# Mutating a nanobody against a phage tail protein

Target, a phage tail protein: MSKKPKTFKTLSLNTLPKVTAASLVEVVEVPEFGEGMTVNARPLTVEYHSLLGMYLAMMGVDANQNGGQPPKHAAAAYQAMNAALGSYDDDGNLVFGVTPDEAIVRVRSLPAQYGPAIRRISAVVTRLTGNNNPQRSVEEAEKN

Starting nanobody, numbered sequentially along its chain: EVQLVESGGGLVQAGGSLRLSCVASGITLGGGLLAWYRQPPGNERDWVATIYGGETAYADSVKGRFTVSRDNAKNTLYLQMNSLEPEDTATYYCWDISEDIWGQGTLVTVSS

A model of the two together, with the target as the first chain:
Amino acid sequence: MSKKPKTFKTLSLNTLPKVTAASLVEVVEVPEFGEGMTVNARPLTVEYHSLLGMYLAMMGVDANQNGGQPPKHAAAAYQAMNAALGSYDDDGNLVFGVTPDEAIVRVRSLPAQYGPAIRRISAVVTRLTGNNNPQRSVEEAEKN
Amino acid sequence: EVQLVESGGGLVQAGGSLRLSCVASGITLGGGLLAWYRQPPGNERDWVATIYGGETAYADSVKGRFTVSRDNAKNTLYLQMNSLEPEDTATYYCWDISEDIWGQGTLVTVSS
């Protein structure tokens, strides 16, 4: 058996909650849905990140079929899916649907007046999904 | 201020290689949906490649020759372009689809 490097630890169930982003929640105000309304934004789970990746693959197929032109709604579609999969109520349930697919359909069907709320949620979910690593935060500070 | 700055373009002979860089400031690229597009002279912008996490997708015309990648530590998106052809001549743009922000572009000219 090879010797482990001096700083490595073996992951265990007892350390898992501290290593994962399960406790990383950011409240996002969504007054478009009513005064005082909020959602709890969370980083995407492994499953939801993969689901969004599948939609991205489908978007690439659409781009090829459109002669390579930028998809007119790519940013809005990304923002809708990200908000749908990253918005939770206080009980830990998705806000926009009972299932991930239902949540995505519902957010994409919202009237345009809710767009700013969806973009706001999406920005937070994106940041939480990409910035869960403490080393990443140090590197960002050093670049300044 | 949030911006994307492309670099690495230039004049190259057919069959050559270039690596384009897109450095983000004011935002973090990690977790986001990012793409490369190109605009040939006198034409519309064409999709080149998309990256999200570890997933990538490519336009048929560049598949096997171009590779998109991201270095989260450097907050930089890359496009490695190999086996360049004159038809690859274009201004190349990076697009942060998550934030709907485009760079200003870098020109690649491939001579025969």

Every structure and every effect on binding described here was computed, not measured in a laboratory.

## Step 1: G30S and A57T

Per the model, G30S with A57T probably boosted affinity for the target, and the pair became the running best. In the binder's CDR2, A57 had made no lasting contact, whereas the larger threonine rested against target D62. In CDR1, S30 only grazed the target, much as glycine had.

Elsewhere, binder T50 gained a hydrogen bond to the backbone of target V61, and binder L33 and Y37 reached target V61 and Q69, respectively. Binder G31 lost its backbone hydrogen bond to target Y78. A closer fit along the target's loop may explain the gain.

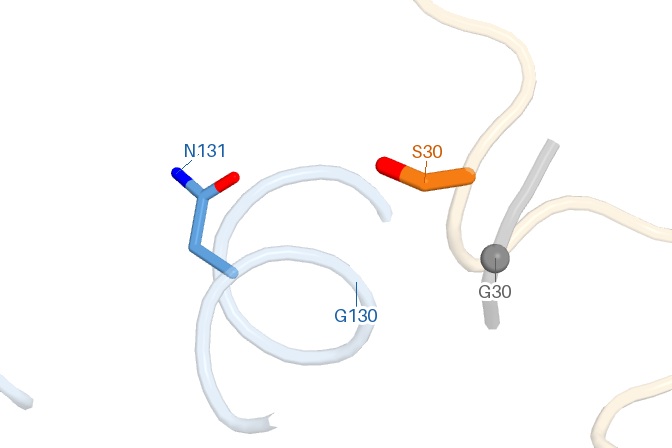
G30S near target G130 and N131, with the old side chain gray, the new one orange and target residues blue. Throughout, dashed lines are the polar contacts of just the one model drawn; the text goes by what most predictions agree on, which may be fewer bonds.

## Step 2: G31L and L33F

G31L with L33F: a far worse predicted binder, and both were dropped. In CDR1, G31 had skimmed target Y78, T126 and G130, while binder L33 had nestled against target L56, V61 and Y78. The mutant could not be placed reliably, so it offered no contacts to compare. Both mutations added bulk close to the target, which makes crowding a plausible cause.

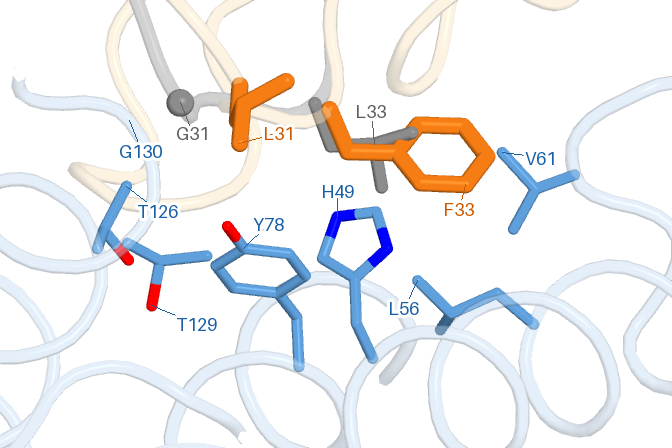
G31L and L33F with target residues including L56, V61, Y78 and T126.

## Step 3: S30G and T57V

I'd call S30G with T57V a loser for predicted binding, so the binder kept S30 and T57. Valine is about the size of threonine but lacks its hydroxyl, and it did not hold the contact with target D62. A polar group may be the better neighbor for that acidic residue. Glycine at binder position 30 gave up only a faint touch on target N131, while binder L33, Y37 and W47 all lost contacts along the target's loop.

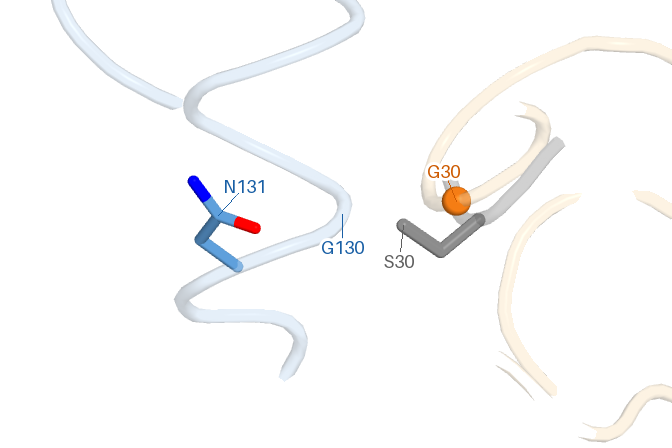
S30G beside target G130 and N131.

## Step 4: S98A and D100E

The binder with S98A and D100E was a stronger predicted hit than the running best, and replaced it. Locally, little changed in CDR3. A98 kept the backbone hydrogen bond to target Q79 but no longer leaned on target Y78, and binder E100 met target A75 just as aspartate had.

The whole binder shifted, however. Target G68 traded framework W47 for framework Y37 and R45, forming a backbone hydrogen bond with the latter. The benefit may have come from this reseating, though neither mutation can be credited alone.

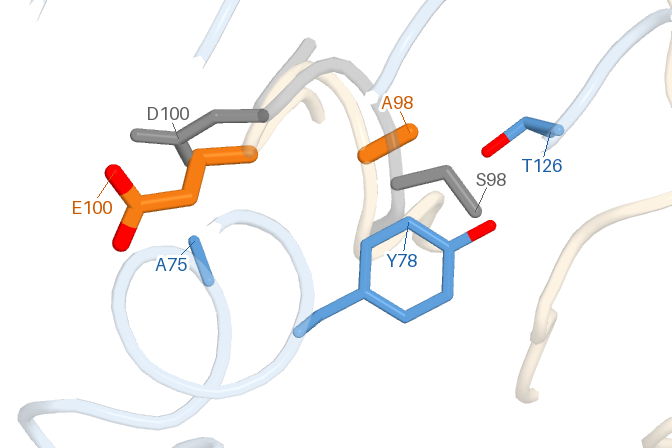
S98A and D100E with target A75, Y78 and T126.

## Step 5: G31A and T50S

G31A with T50S rendered the binder less potent in the prediction, and was set aside. Binder T50 had hydrogen-bonded to the backbone of target V61 and pressed against target D62. Serine merely brushed V61, which suggests that threonine's methyl group helped hold the hydroxyl in place. Alanine at binder position 31 made no firm contact, and binder R45 lost its backbone bond to target G68.

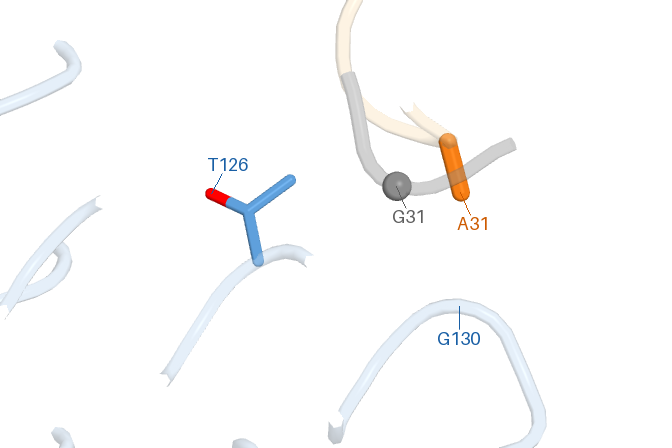
G31A near target T126 and G130, with the old binder laid onto the new pose.

## Step 6: S30T and L33I

Applied to the running best, S30T with L33I strongly disfavored predicted binding and was discarded. By now, binder S30 sat against target G130 and hydrogen-bonded to its backbone. Threonine lost both interactions and only grazed target T126 and R127. Isoleucine at binder position 33 kept target L56 but lost V61. Both new side chains branch right next to the backbone, a shape that may fit this stretch of CDR1 poorly.

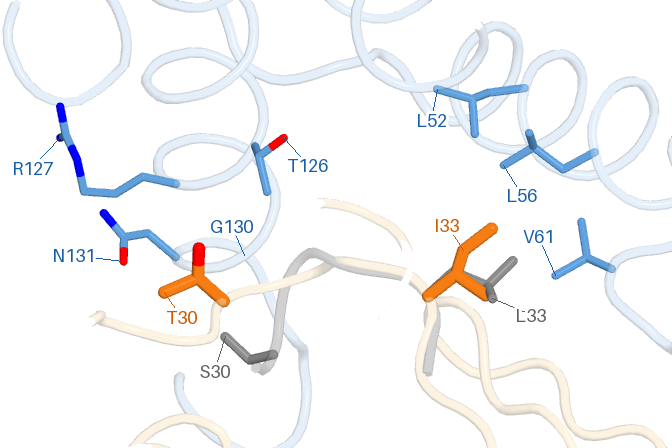
S30T and L33I with target residues including L56, V61, T126, R127 and G130.

## Step 7: L33Y and Y52H

Per the model, L33Y with Y52H probably lowered affinity, and the running best stood. Binder Y52 had lain against target H49, L52 and G53 while hydrogen-bonding to the H49 backbone. The shorter histidine still bonded to that residue but lost target G53.

Binder Y33 kept leucine's partners and added target Y78. However, binder T50 lost its bond to target V61, and binder W47 left target N64. The added contact apparently did not repay these losses.

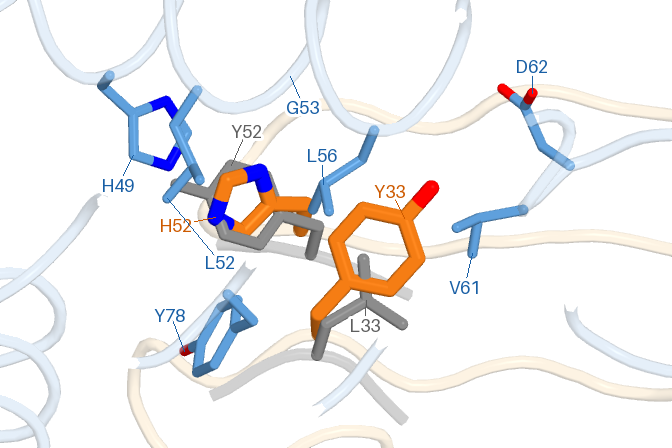
L33Y and Y52H with target residues including H49, G53, L56, V61 and Y78.

## Step 8: G32A and G54A

G32A with G54A: a much worse binder in the model, so neither was kept. Binder position 32 skimmed target Y78 and T126 before and after, and binder position 54 had no stable partner either way. Binder L33 lost target V61, but the contacts hardly explain so large a drop.

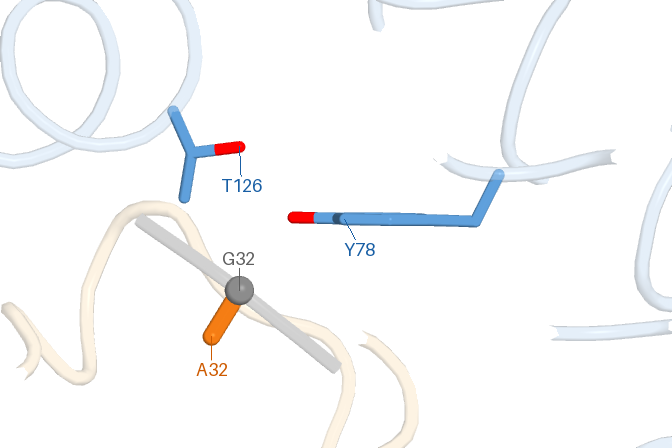
G32A beside target Y78 and T126.

## Step 9: G32S and L34S

I'd call G32S with L34S a big winner for predicted binding, and it became the running best. Neither serine gripped the target. Binder S32 grazed target Y78 and T126 as glycine had, and binder position 34 still made no steady contact.

The gains came elsewhere: the backbone of binder G31 regained its hydrogen bond to target Y78, and binder R45 gained one to the backbone of target G68. The serines may have acted indirectly, by changing how CDR1 sat.

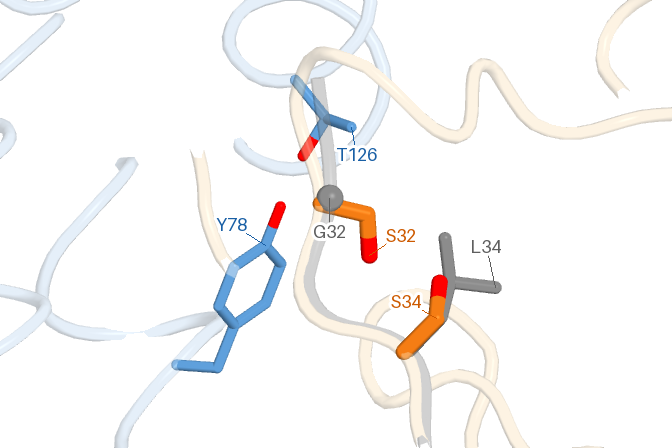
G32S and L34S with target Y78 and T126.

## Step 10: L29F and E100D

The binder with L29F and E100D was a comparable predicted hit to the running best, which stayed in place. Neither leucine nor phenylalanine at CDR1 position 29 engaged the target, and either acid at binder position 100 rested on target A75. Undoing D100E at no evident cost hints that S98A mattered more in step 4, though L29F clouds the comparison.

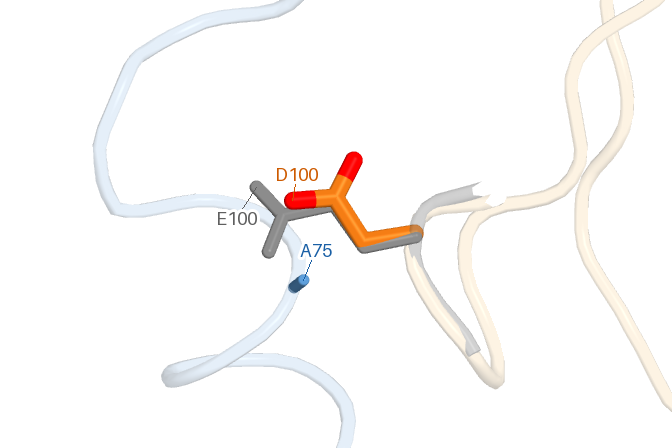
E100D beside target A75.

## Step 11: S32G and L33T

S32G with L33T rendered the modelled binder far less potent, and was rejected. Like isoleucine earlier, threonine at binder position 33 held target L56 but missed V61. Binder position 32 kept its faint contacts, yet the pose moved and CDR1 lost its hydrogen bonds to target G130 and Y78. Losing leucine's reach, losing the serine, or both could have been responsible.

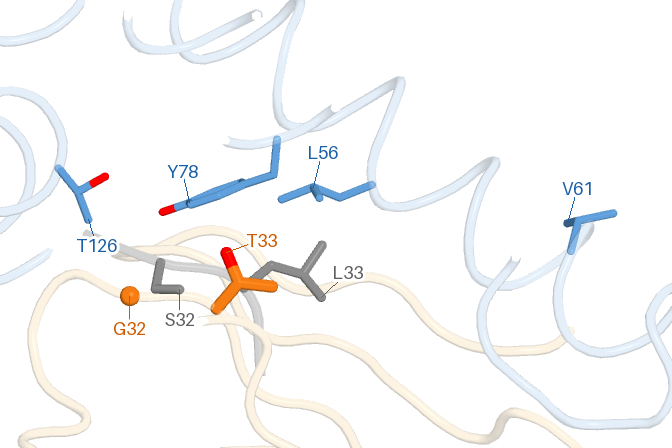
S32G and L33T with target L56, V61, Y78 and T126.

## Step 12: G31Y and W95V

Applied to the running best, G31Y with W95V heavily disfavored computed binding and went no further. Binder G31 had bonded through its backbone to target Y78, and W95 in CDR3 had lain against target P70. No trustworthy arrangement emerged for the mutant. Tyrosine may not have fitted in glycine's space, and valine lacks the broad aromatic face that suits a proline ring.

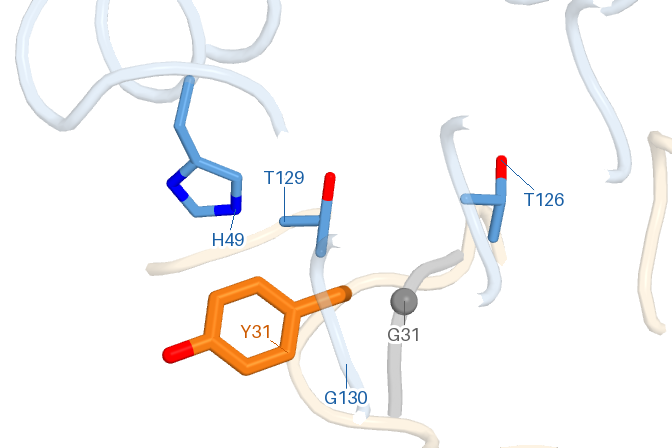
G31Y with target H49, T126, T129 and G130.

## Step 13: G53L and G54A

Per the model, G53L with G54A probably cut affinity sharply, so both CDR2 glycines stayed. Binder L53 turned a glancing touch on target H49 into firm contact with target H49 and T129, while binder A54 found no partner. But the pose shifted, binder L33 left target L56, and binder Y52 and R45 lost their hydrogen bonds to the target backbone. Making room for leucine may have displaced more valuable interactions.

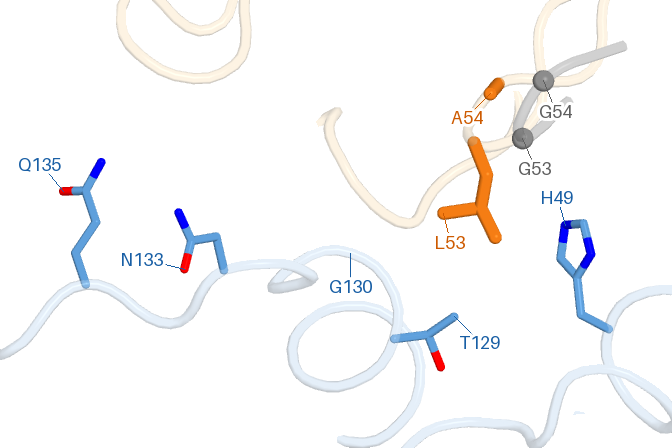
G53L and G54A with target H49, T129, G130, N133 and Q135.

## Step 14: Y52R and G54N

Y52R with G54N: a far poorer predicted binder, also discarded. Arginine lost tyrosine's hold on target H49 and G53 and only skimmed target L56, A57 and V61. Binder N54 stayed unengaged. In the shifted pose, binder W47 and T50 found new loop contacts while binder L33 and Y37 lost old ones. A flexible, charged chain seems a poor substitute for a flat ring against this target helix.

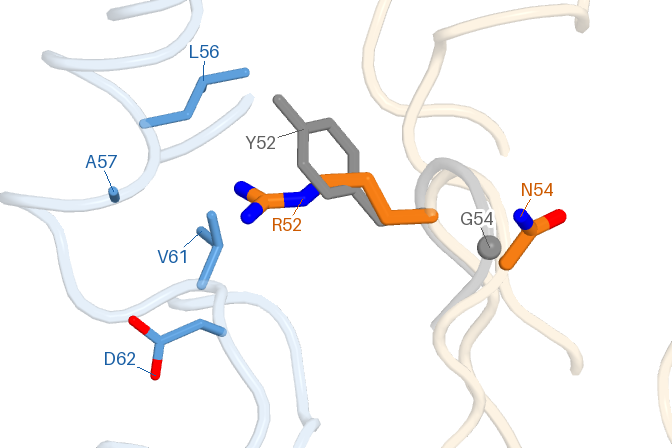
Y52R and G54N near target L56, A57, V61 and D62, with the old binder laid onto the new pose.

## Step 15: G54H and I97V

I'd call G54H with I97V neutral for predicted binding, and the running best was retained. In CDR3, I97 had touched target L56, A74, A75 and Y78, and the smaller valine kept A74 and Y78. A new hydrogen bond from binder E100 to the backbone of target A75 may have compensated.

Binder H54 made no lasting contact. That it was tolerated suggests glycine was not essential there, even though the earlier pairs that replaced it had fared badly.

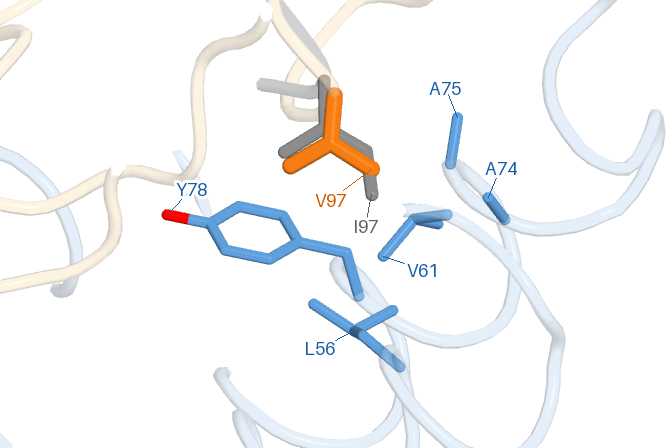
I97V with target L56, V61, A74, A75 and Y78.

## Step 16: Y52G and W95F

The binder with Y52G and W95F was a far weaker predicted hit than the running best, and was dropped. Glycine removed the side chain that had met target H49 and G53, and phenylalanine shrank the ring that had met target P70. The model could not settle on a dependable complex, so the blame cannot be divided between them.

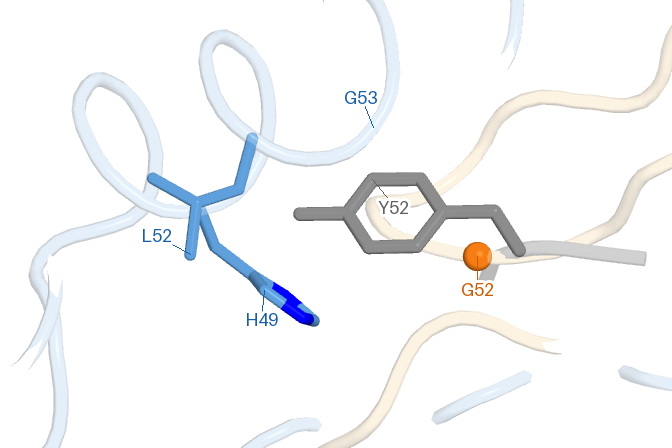
Y52G with target H49, L52 and G53.

## Step 17: L33Y and T50H

L33Y with T50H rendered the binder less potent in the model, and was not adopted. Binder H50 still touched target D62 but lost threonine's hydrogen bond to the backbone of target V61. Binder Y33 bonded to that backbone instead, while staying against target L56 and V61. The exchange was apparently not an even one, and binder R45 also lost its bond to target G68.

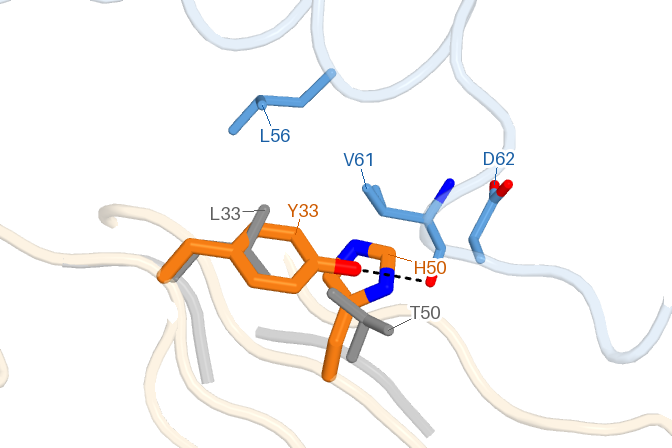
L33Y and T50H with target L56, V61 and D62.

## The final design

The best design came from step 9. It carried G30S, G32S, L34S, A57T, S98A and D100E, and was predicted to bind far better than the start, with a confidently modelled interface.

Final sequence: EVQLVESGGGLVQAGGSLRLSCVASGITLSGSLSAWYRQPPGNERDWVATIYGGETTYADSVKGRFTVSRDNAKNTLYLQMNSLEPEDTATYYCWDIAEEIWGQGTLVTVSS

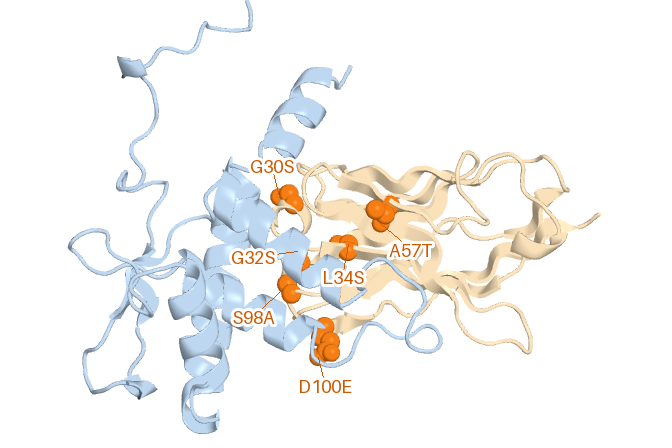
The final complex, with the target pale blue, the binder pale orange and side chains that differ from the start as orange spheres.

## What this target wants from a binder

Mutations came in pairs, so preferences at single positions are inferences. Against the target's helices, the predictions favor binder Y52 for its ring and its hydrogen bond to target H49, binder L33 to span target L56 and nearby V61, and an aliphatic residue at binder position 97 against target A74 and Y78.

Along the target's loop, they favor threonines at binder positions 50 and 57, beside target V61 and D62. Framework Y37, R45 and W47 held more of that loop, and binder W95 and W102 met target P70. Of those five binder residues, only W95 was varied.

In CDR1, they favor small residues around L33: S30 and G31 to hydrogen-bond with target G130 and Y78, and the S32 and S34 pair, apparently for loop shape. Binder positions 29, 54, 97 and 100 tolerated some change.

The predictions argue against enlarging binder G31 or G53, replacing binder L33, T50 or Y52, or shrinking binder W95. Every improvement came from modest side chains, while added bulk never paid off, even when it made new contacts.